# Mutating a nanobody against a Clostridiales carrier domain

The most distinctive residue at this site is a serine at the start of a helix, flanked by an aspartate and a leucine. In carrier domains, a serine in this motif typically holds the phosphopantetheine arm. The target is a carrier domain-containing protein from a Clostridiales bacterium, and the binder is a nanobody (VHH).

Target sequence: MTRRELMERICEITREATGAALSETESLKESGLDSLALVTVIAGIEERFGFFFRDDDLDPERLTTLEALAEITEKYI

Starting nanobody: EVQLVESGGGLVQPGGSLRLSCAASGSISSDYIMAWYRQAPGKGRELVAGINSDGGISYADSVKGRFTISRDNAKNTLYLQMNSLRPEDTAVYYCAFHEIGDGWVPFKTYWGQGTLVTVSS

In silico complex, binder last:
Amino acid sequence: MTRRELMERICEITREATGAALSETESLKESGLDSLALVTVIAGIEERFGFFFRDDDLDPERLTTLEALAEITEKYI
Amino acid sequence: EVQLVESGGGLVQPGGSLRLSCAASGSISSDYIMAWYRQAPGKGRELVAGINSDGGISYADSVKGRFTISRDNAKNTLYLQMNSLRPEDTAVYYCAFHEIGDGWVPFKTYWGQGTLVTVSS
Repeated sequence: MTRRELMERICEITREATGAALSETESLKESGLDSLALVTVIAGIEERFGFFFRDDDLDPERLTTLEALAEITEKYI
Repeated sequence: EVQLVESGGGLVQPGGSLRLSCAASGSISSDYIMAWYRQAPGKGRELVAGINSDGGISYADSVKGRFTISRDNAKNTLYLQMNSLRPEDTAVYYCAFHEIGDGWVPFKTYWGQGTLVTVSS
């Protein structure tokens, strides 16, 4: 799976879980996700790809953009 | 540090109801999310419902209209009222506490031991 394909999958998961539309250039926070929506997206990724994020990877300074979330996700798939 | 203890699981017939409880204790921050997850045999863990410290609520599509999450702030207890239960709701249900802290990202998650719900005709 390419980085771009993963980002598209994450956008789909996000829309299904929260109704939000992510873009490649906006921060996740500016896309209208609150903390509850973010938890829902994280759980959706975990379920879809069959893994669990470690707490150490869930850091507000790292989880900034769609691409950053995809990069972290790639560590597990 | 947070400790979570679930209760209320059991065996019910399709169409029945159960109420799950999750008592939270320990050092509870003011910014958090509490949630119910479930894991059926041979499947991944699914978020069922979540509630944040402001009272915002989210449900999985599979349970909307049938399950109701709520919290008693005085008792630090999370509830899940499950109505119109179906065999596909059979799972171990886990209570989770997502600590948010000063950021908006959950940086630490605490889990209960799980409580089994079996829906069988």

All structures and binding outcomes here come from computation, not experiment. Numbering is sequential along each chain, with no antibody scheme applied.

That serine is the target's S35. At the start, the binder's I33 in CDR1 rests against target S35, L36 and V39, while CDR3 spreads from target L28 across L38 to L58, P60 and L63. The binder's framework covers target T40, A43, E47 and F52. Each variant is built on the running best and compared with it, and every mutation is in the binder.

## G56Y and F107L

G56Y with F107L is predicted to be deleterious. In CDR2, tyrosine only grazes target L36, as glycine did. In CDR3, F107 brushes target D55 and L58, whereas leucine brushes only D55. Binder P106 also loses target I42, so the variant seems to give up nonpolar contact for little return.

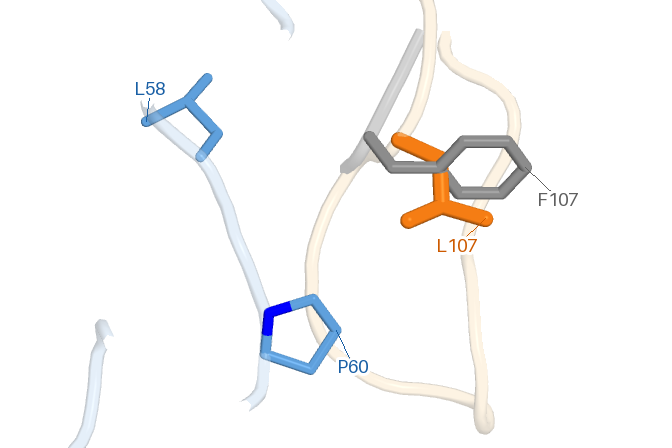
F107L beside target L58 and P60, with the old side chain in gray, the new one in orange and target residues in blue. Only one of the repeated predictions is pictured each time, with dashes for its possible hydrogen bonds; the description keeps to bonds found in a majority of the models.

## W104L and T109N

These two CDR3 mutations give a predicted gain and become the running best. W104 lies against target L28, K29, L33, D34 and L38, with a backbone hydrogen bond to S35. Leucine covers a smaller patch: K29, D34 and S35.

T109 hardly reaches target D55, but asparagine sits against it and hydrogen-bonds through both backbone and side chain. Binder F107 gains target P60, while V105 loses target L38 and K108 loses its salt bridge to D55. The new hydrogen bonds may outweigh the losses, though neither mutation is tested alone.

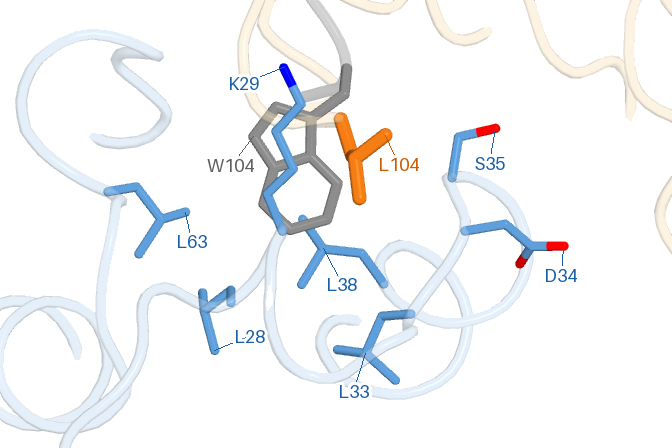
W104L with target L28, K29, L33, D34, S35, L38 and L63.

## I33V and F107V

Adding I33V and F107V is predicted to be beneficial, and both are carried forward. V33 keeps isoleucine's contacts with target S35, L36 and V39, and V107 keeps phenylalanine's with P60. Binder Y37 now meets target A43 and binder D102 meets P60, while N109 keeps its hydrogen bonds but lies less snugly against D55. Smaller side chains may let the surfaces settle together.

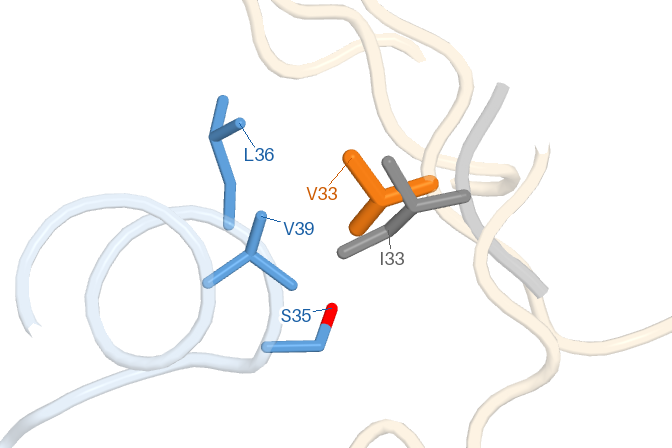
I33V with target S35, L36 and V39.

## V33S and L104N

A large predicted loss follows V33S with L104N. Serine only skims target S35 and V39, and misses valine's contact with L36. N104 stays against target D34 and S35 and adds a hydrogen bond to the L33 backbone. Binder N52 gains contacts too, including a hydrogen bond to target D34, but the framework loses A43 and E47. The added polar bonds apparently cannot replace the nonpolar cover.

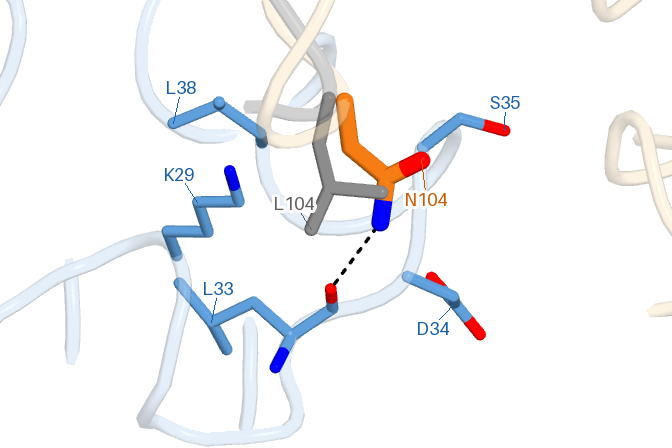
L104N with target K29, L33, D34, S35 and L38.

## H98L and V105T

H98L plus V105T is predicted to be strongly deleterious. Leucine contacts target V39, as histidine does. V105 sits among target L58, P60 and L63, whereas threonine touches L38 and L63. A hydroxyl probably suits this greasy patch poorly. Also lost are binder R45's salt bridge to target E46, binder D102's contact with P60 and binder N109's backbone bond to D55.

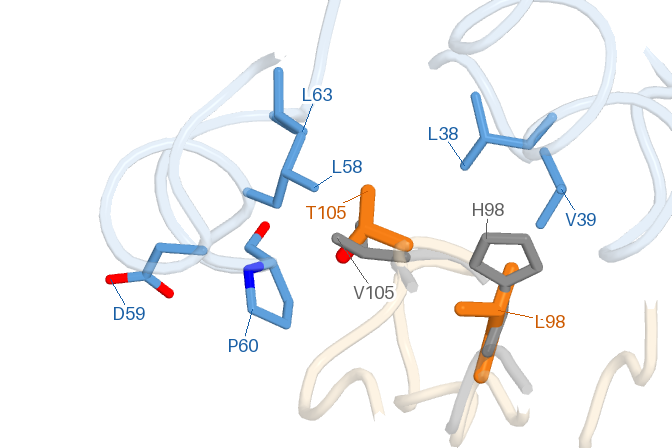
V105T and H98L with target L38, V39, L58, D59, P60 and L63.

## G50P and S58V

In CDR2, G50P and S58V bring a predicted loss. Proline presses against target L36, which glycine only grazes, and valine keeps serine's contact with the same residue. The contacts do not explain the result, although proline could strain the binder's strand.

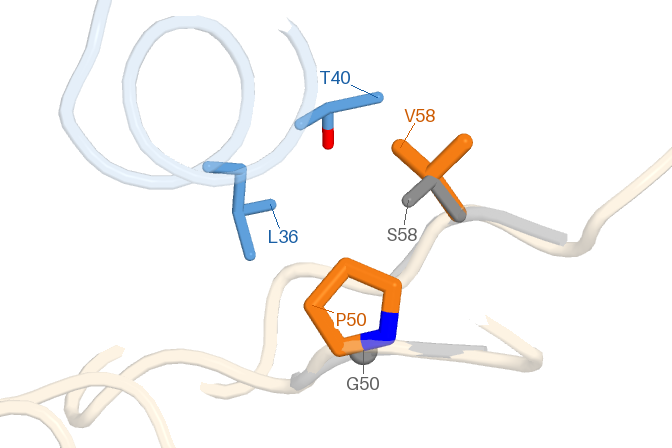
S58V and G50P with target L36 and T40.

## G103L and L104F

G103L with L104F is predicted to be neutral, so the running best stays. G103 lightly touches target L38, while leucine reaches K29. F104 covers target D34 and S35 just as leucine does, and binder P106 picks up L38. This part of CDR3 seems able to accept some nonpolar bulk without profiting from it.

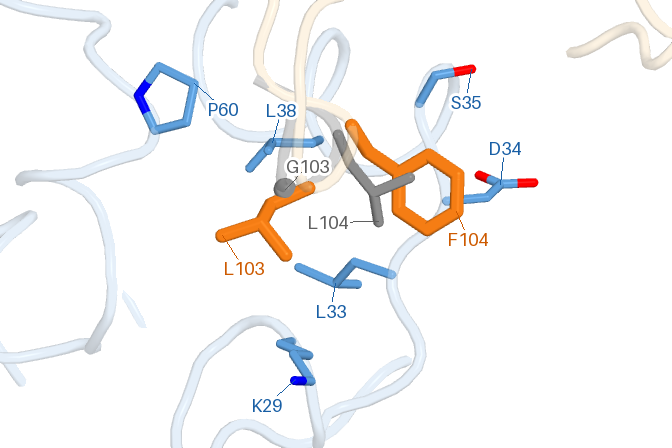
L104F and G103L with target K29, L33, D34, S35, L38 and P60.

## G50V and G103N

The predicted loss from G50V with G103N is large. N103 trades glycine's faint contact with target L38 for a hydrogen bond to the P60 backbone. V50 makes fuller contact with target L36 than glycine does, but binder V33 and S58 both lose that leucine. A side chain at position 50 may crowd out its neighbours.

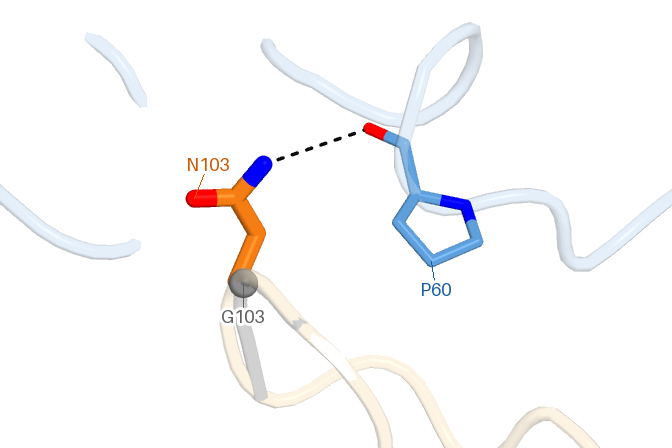
G103N beside target P60.

## I100V and P106S

Together, I100V and P106S are predicted to be highly deleterious. V100 retains isoleucine's contact with target S35. P106 lies against target V39 and I42, but serine leaves both and only brushes L58. Binder D102 also loses target P60, and binder L104 loses D34. Proline plausibly supplies both a nonpolar surface and a constraint that shapes CDR3.

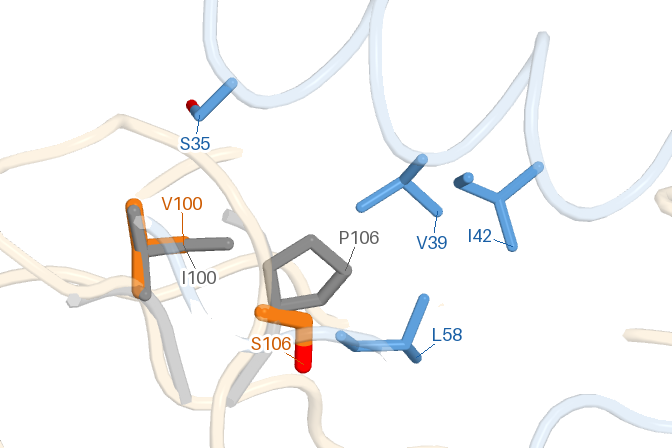
P106S and I100V with target S35, V39, I42 and L58.

## V33L and V105I

V33L with V105I yields a predicted loss. Both keep their target partners: S35, L36 and V39 for position 33, and L58, P60 and L63 for position 105. Farther away, binder Y37, E46 and L47 lose target A43, E47 and T40, respectively. The extra bulk may shift the framework against the helix.

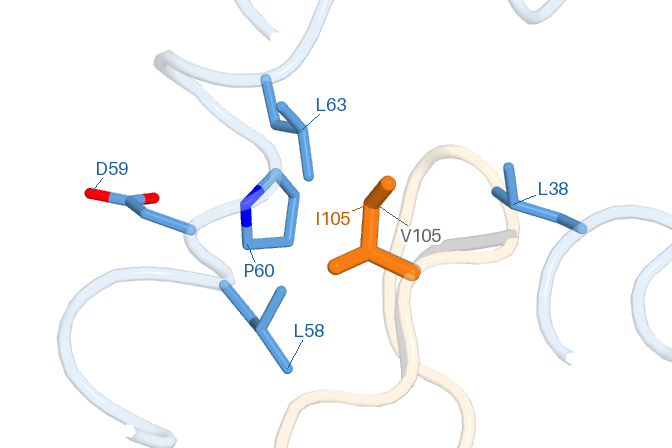
V105I with target L38, L58, D59, P60 and L63.

## H98F and P106T

H98F and P106T are predicted to be severely deleterious. In the running best, H98 contacts target V39, and P106 contacts V39 and I42. The variant cannot be placed reliably on the target, so there are no new contacts to interpret and the cause is uncertain.

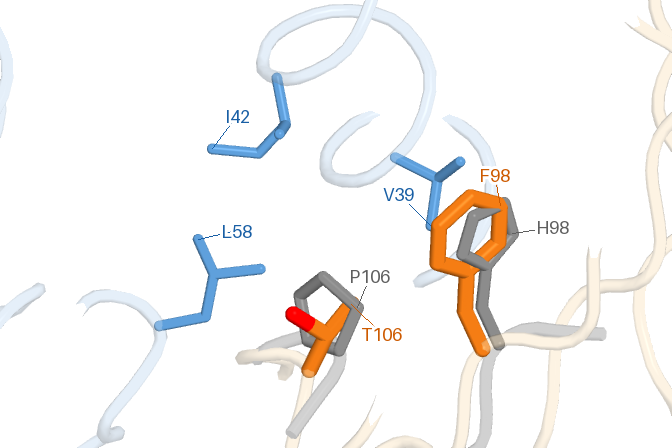
P106T and H98F with target V39, I42 and L58.

## V105I and N109H

Pairing V105I with N109H gives a predicted loss. Isoleucine again keeps valine's contacts with target L58, P60 and L63, and binder Y37 again loses target A43. Histidine rests against target D55 and L58 without asparagine's hydrogen bonds, and binder N52 gains L36. The carboxylate of D55 likely needs a well-placed donor more than it needs covering.

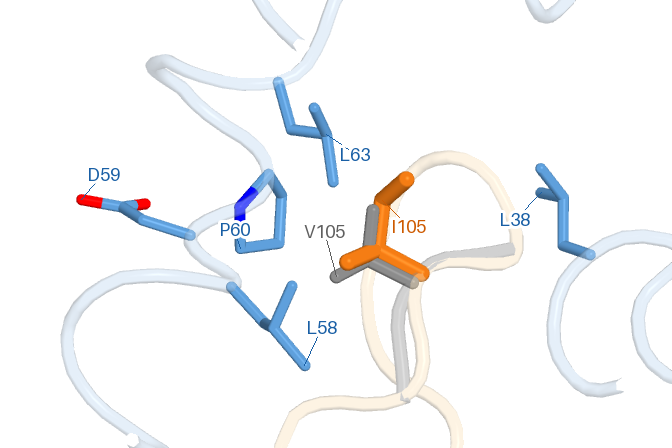
V105I with target L38, L58, D59, P60 and L63.

## S58Q and I100L

S58Q with I100L is predicted to be deleterious. Glutamine gives up serine's contact with target L36 and hydrogen-bonds to the backbone of target A17. L100 touches target S35 as isoleucine does, and binder N52 gains a hydrogen bond to it. Exposed hydrogen bonds compete with water, which may be why these bring no net benefit.

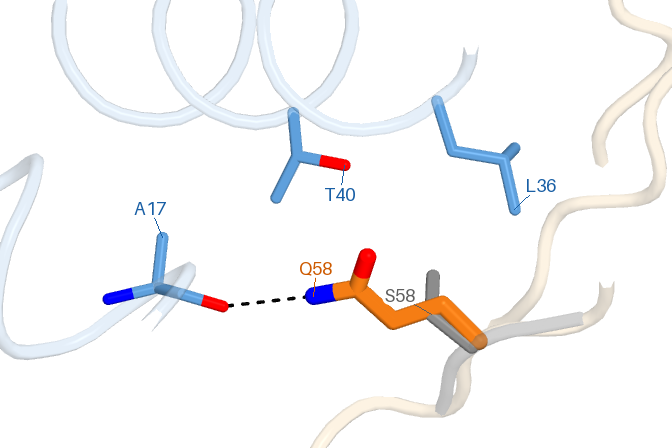
S58Q with target A17, L36 and T40.

## V33L and G103V

Combining V33L and G103V produces a large predicted loss. L33 keeps valine's contacts with target S35, L36 and V39, and V103 meets P60 where glycine grazed L38. Binder L47 swaps target A43 for V39, and binder N52 gains L36 and a hydrogen bond to D34. The framework loses its salt bridge to target E46 and its contact with E47. Both V33L variants disturb the framework, suggesting that leucine fits less well here.

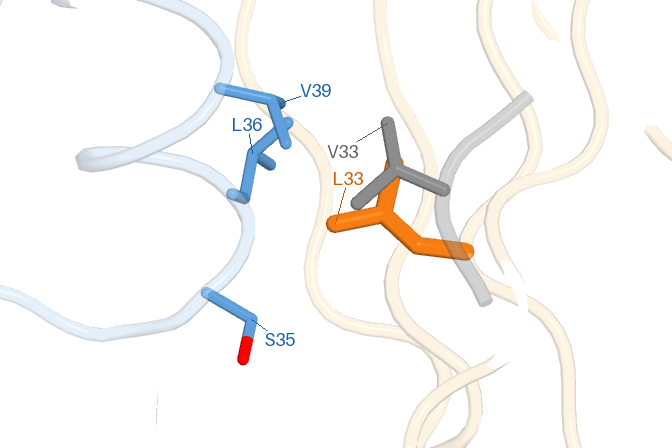
V33L with target S35, L36 and V39.

## N52T and G56I

N52T with G56I is predicted to be beneficial and becomes the running best. N52 only skims target D34, S35 and L36, while threonine settles against L36. G56 hardly touches L36, while isoleucine reaches D34. These β-branched side chains appear to fill out a loose CDR2 edge without costing contacts elsewhere, though their contributions cannot be separated.

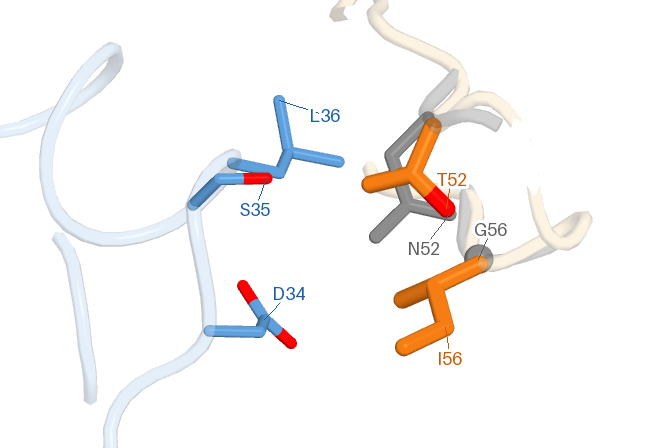
N52T and G56I with target D34, S35 and L36.

## G50K and V105Y

G50K plus V105Y results in a large predicted loss. The running best has G50 close to target L36 and V105 among L58, P60 and L63, but the variant has no trustworthy modelled arrangement. Either bulky replacement could obstruct the fit, although there are no contacts to confirm this.

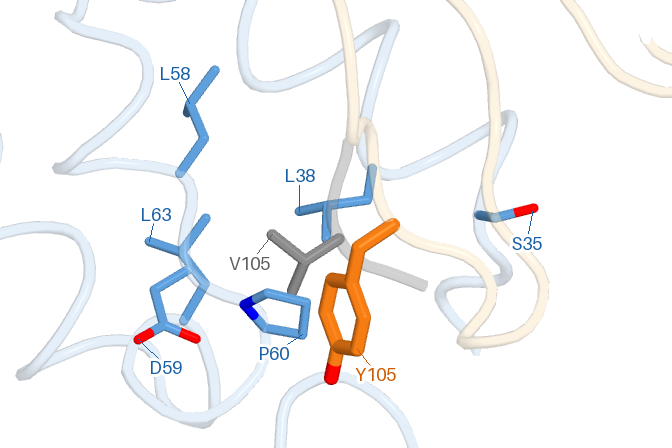
V105Y with target S35, L38, L58, D59, P60 and L63.

## What this target wants from a binder

The overall best carries I33V, N52T, G56I, W104L, F107V and T109N. Its modelled interface is confident, and its predicted gain over the start is large.

Final nanobody: EVQLVESGGGLVQPGGSLRLSCAASGSISSDYVMAWYRQAPGKGRELVAGITSDGIISYADSVKGRFTISRDNAKNTLYLQMNSLRPEDTAVYYCAFHEIGDGLVPVKNYWGQGTLVTVSS

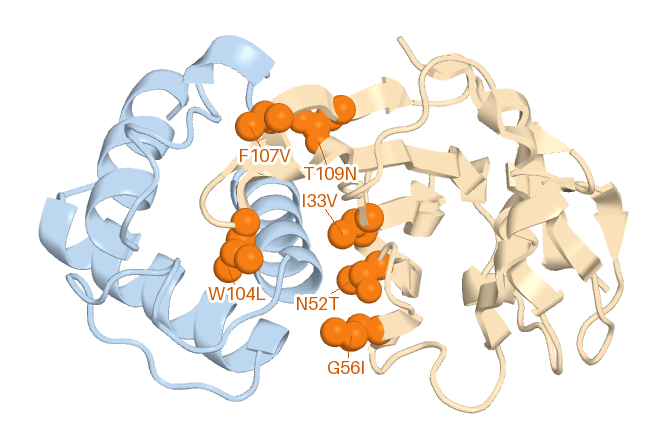
The final complex, with the target in pale blue, the binder in pale orange and side chains that differ from the start as orange spheres.

Since the mutations come in pairs, preferences at single positions are inferences. The predictions favor compact, mostly nonpolar cover of target D34, S35, L36 and V39, supplied by binder V33, T52, I56, S58, H98, I100 and L104. They also favor binder P106 against target V39 and I42, V105 among L58, P60 and L63, and a small hydrophobe such as V107 beside P60.

Polar groups suit specific acidic partners: binder N109 for target D55, and binder R45 for target E46. The framework's Y37 and L47 should stay seated along target T40 and A43.

The predictions argue against replacing binder G50 or P106, putting polar residues at 33 or 105, or exceeding valine's size at either. Position 103 tolerates leucine in one pairing, but no replacement there improves on glycine. Above all, avoid giving up a close nonpolar fit for extra hydrogen bonds at the rim.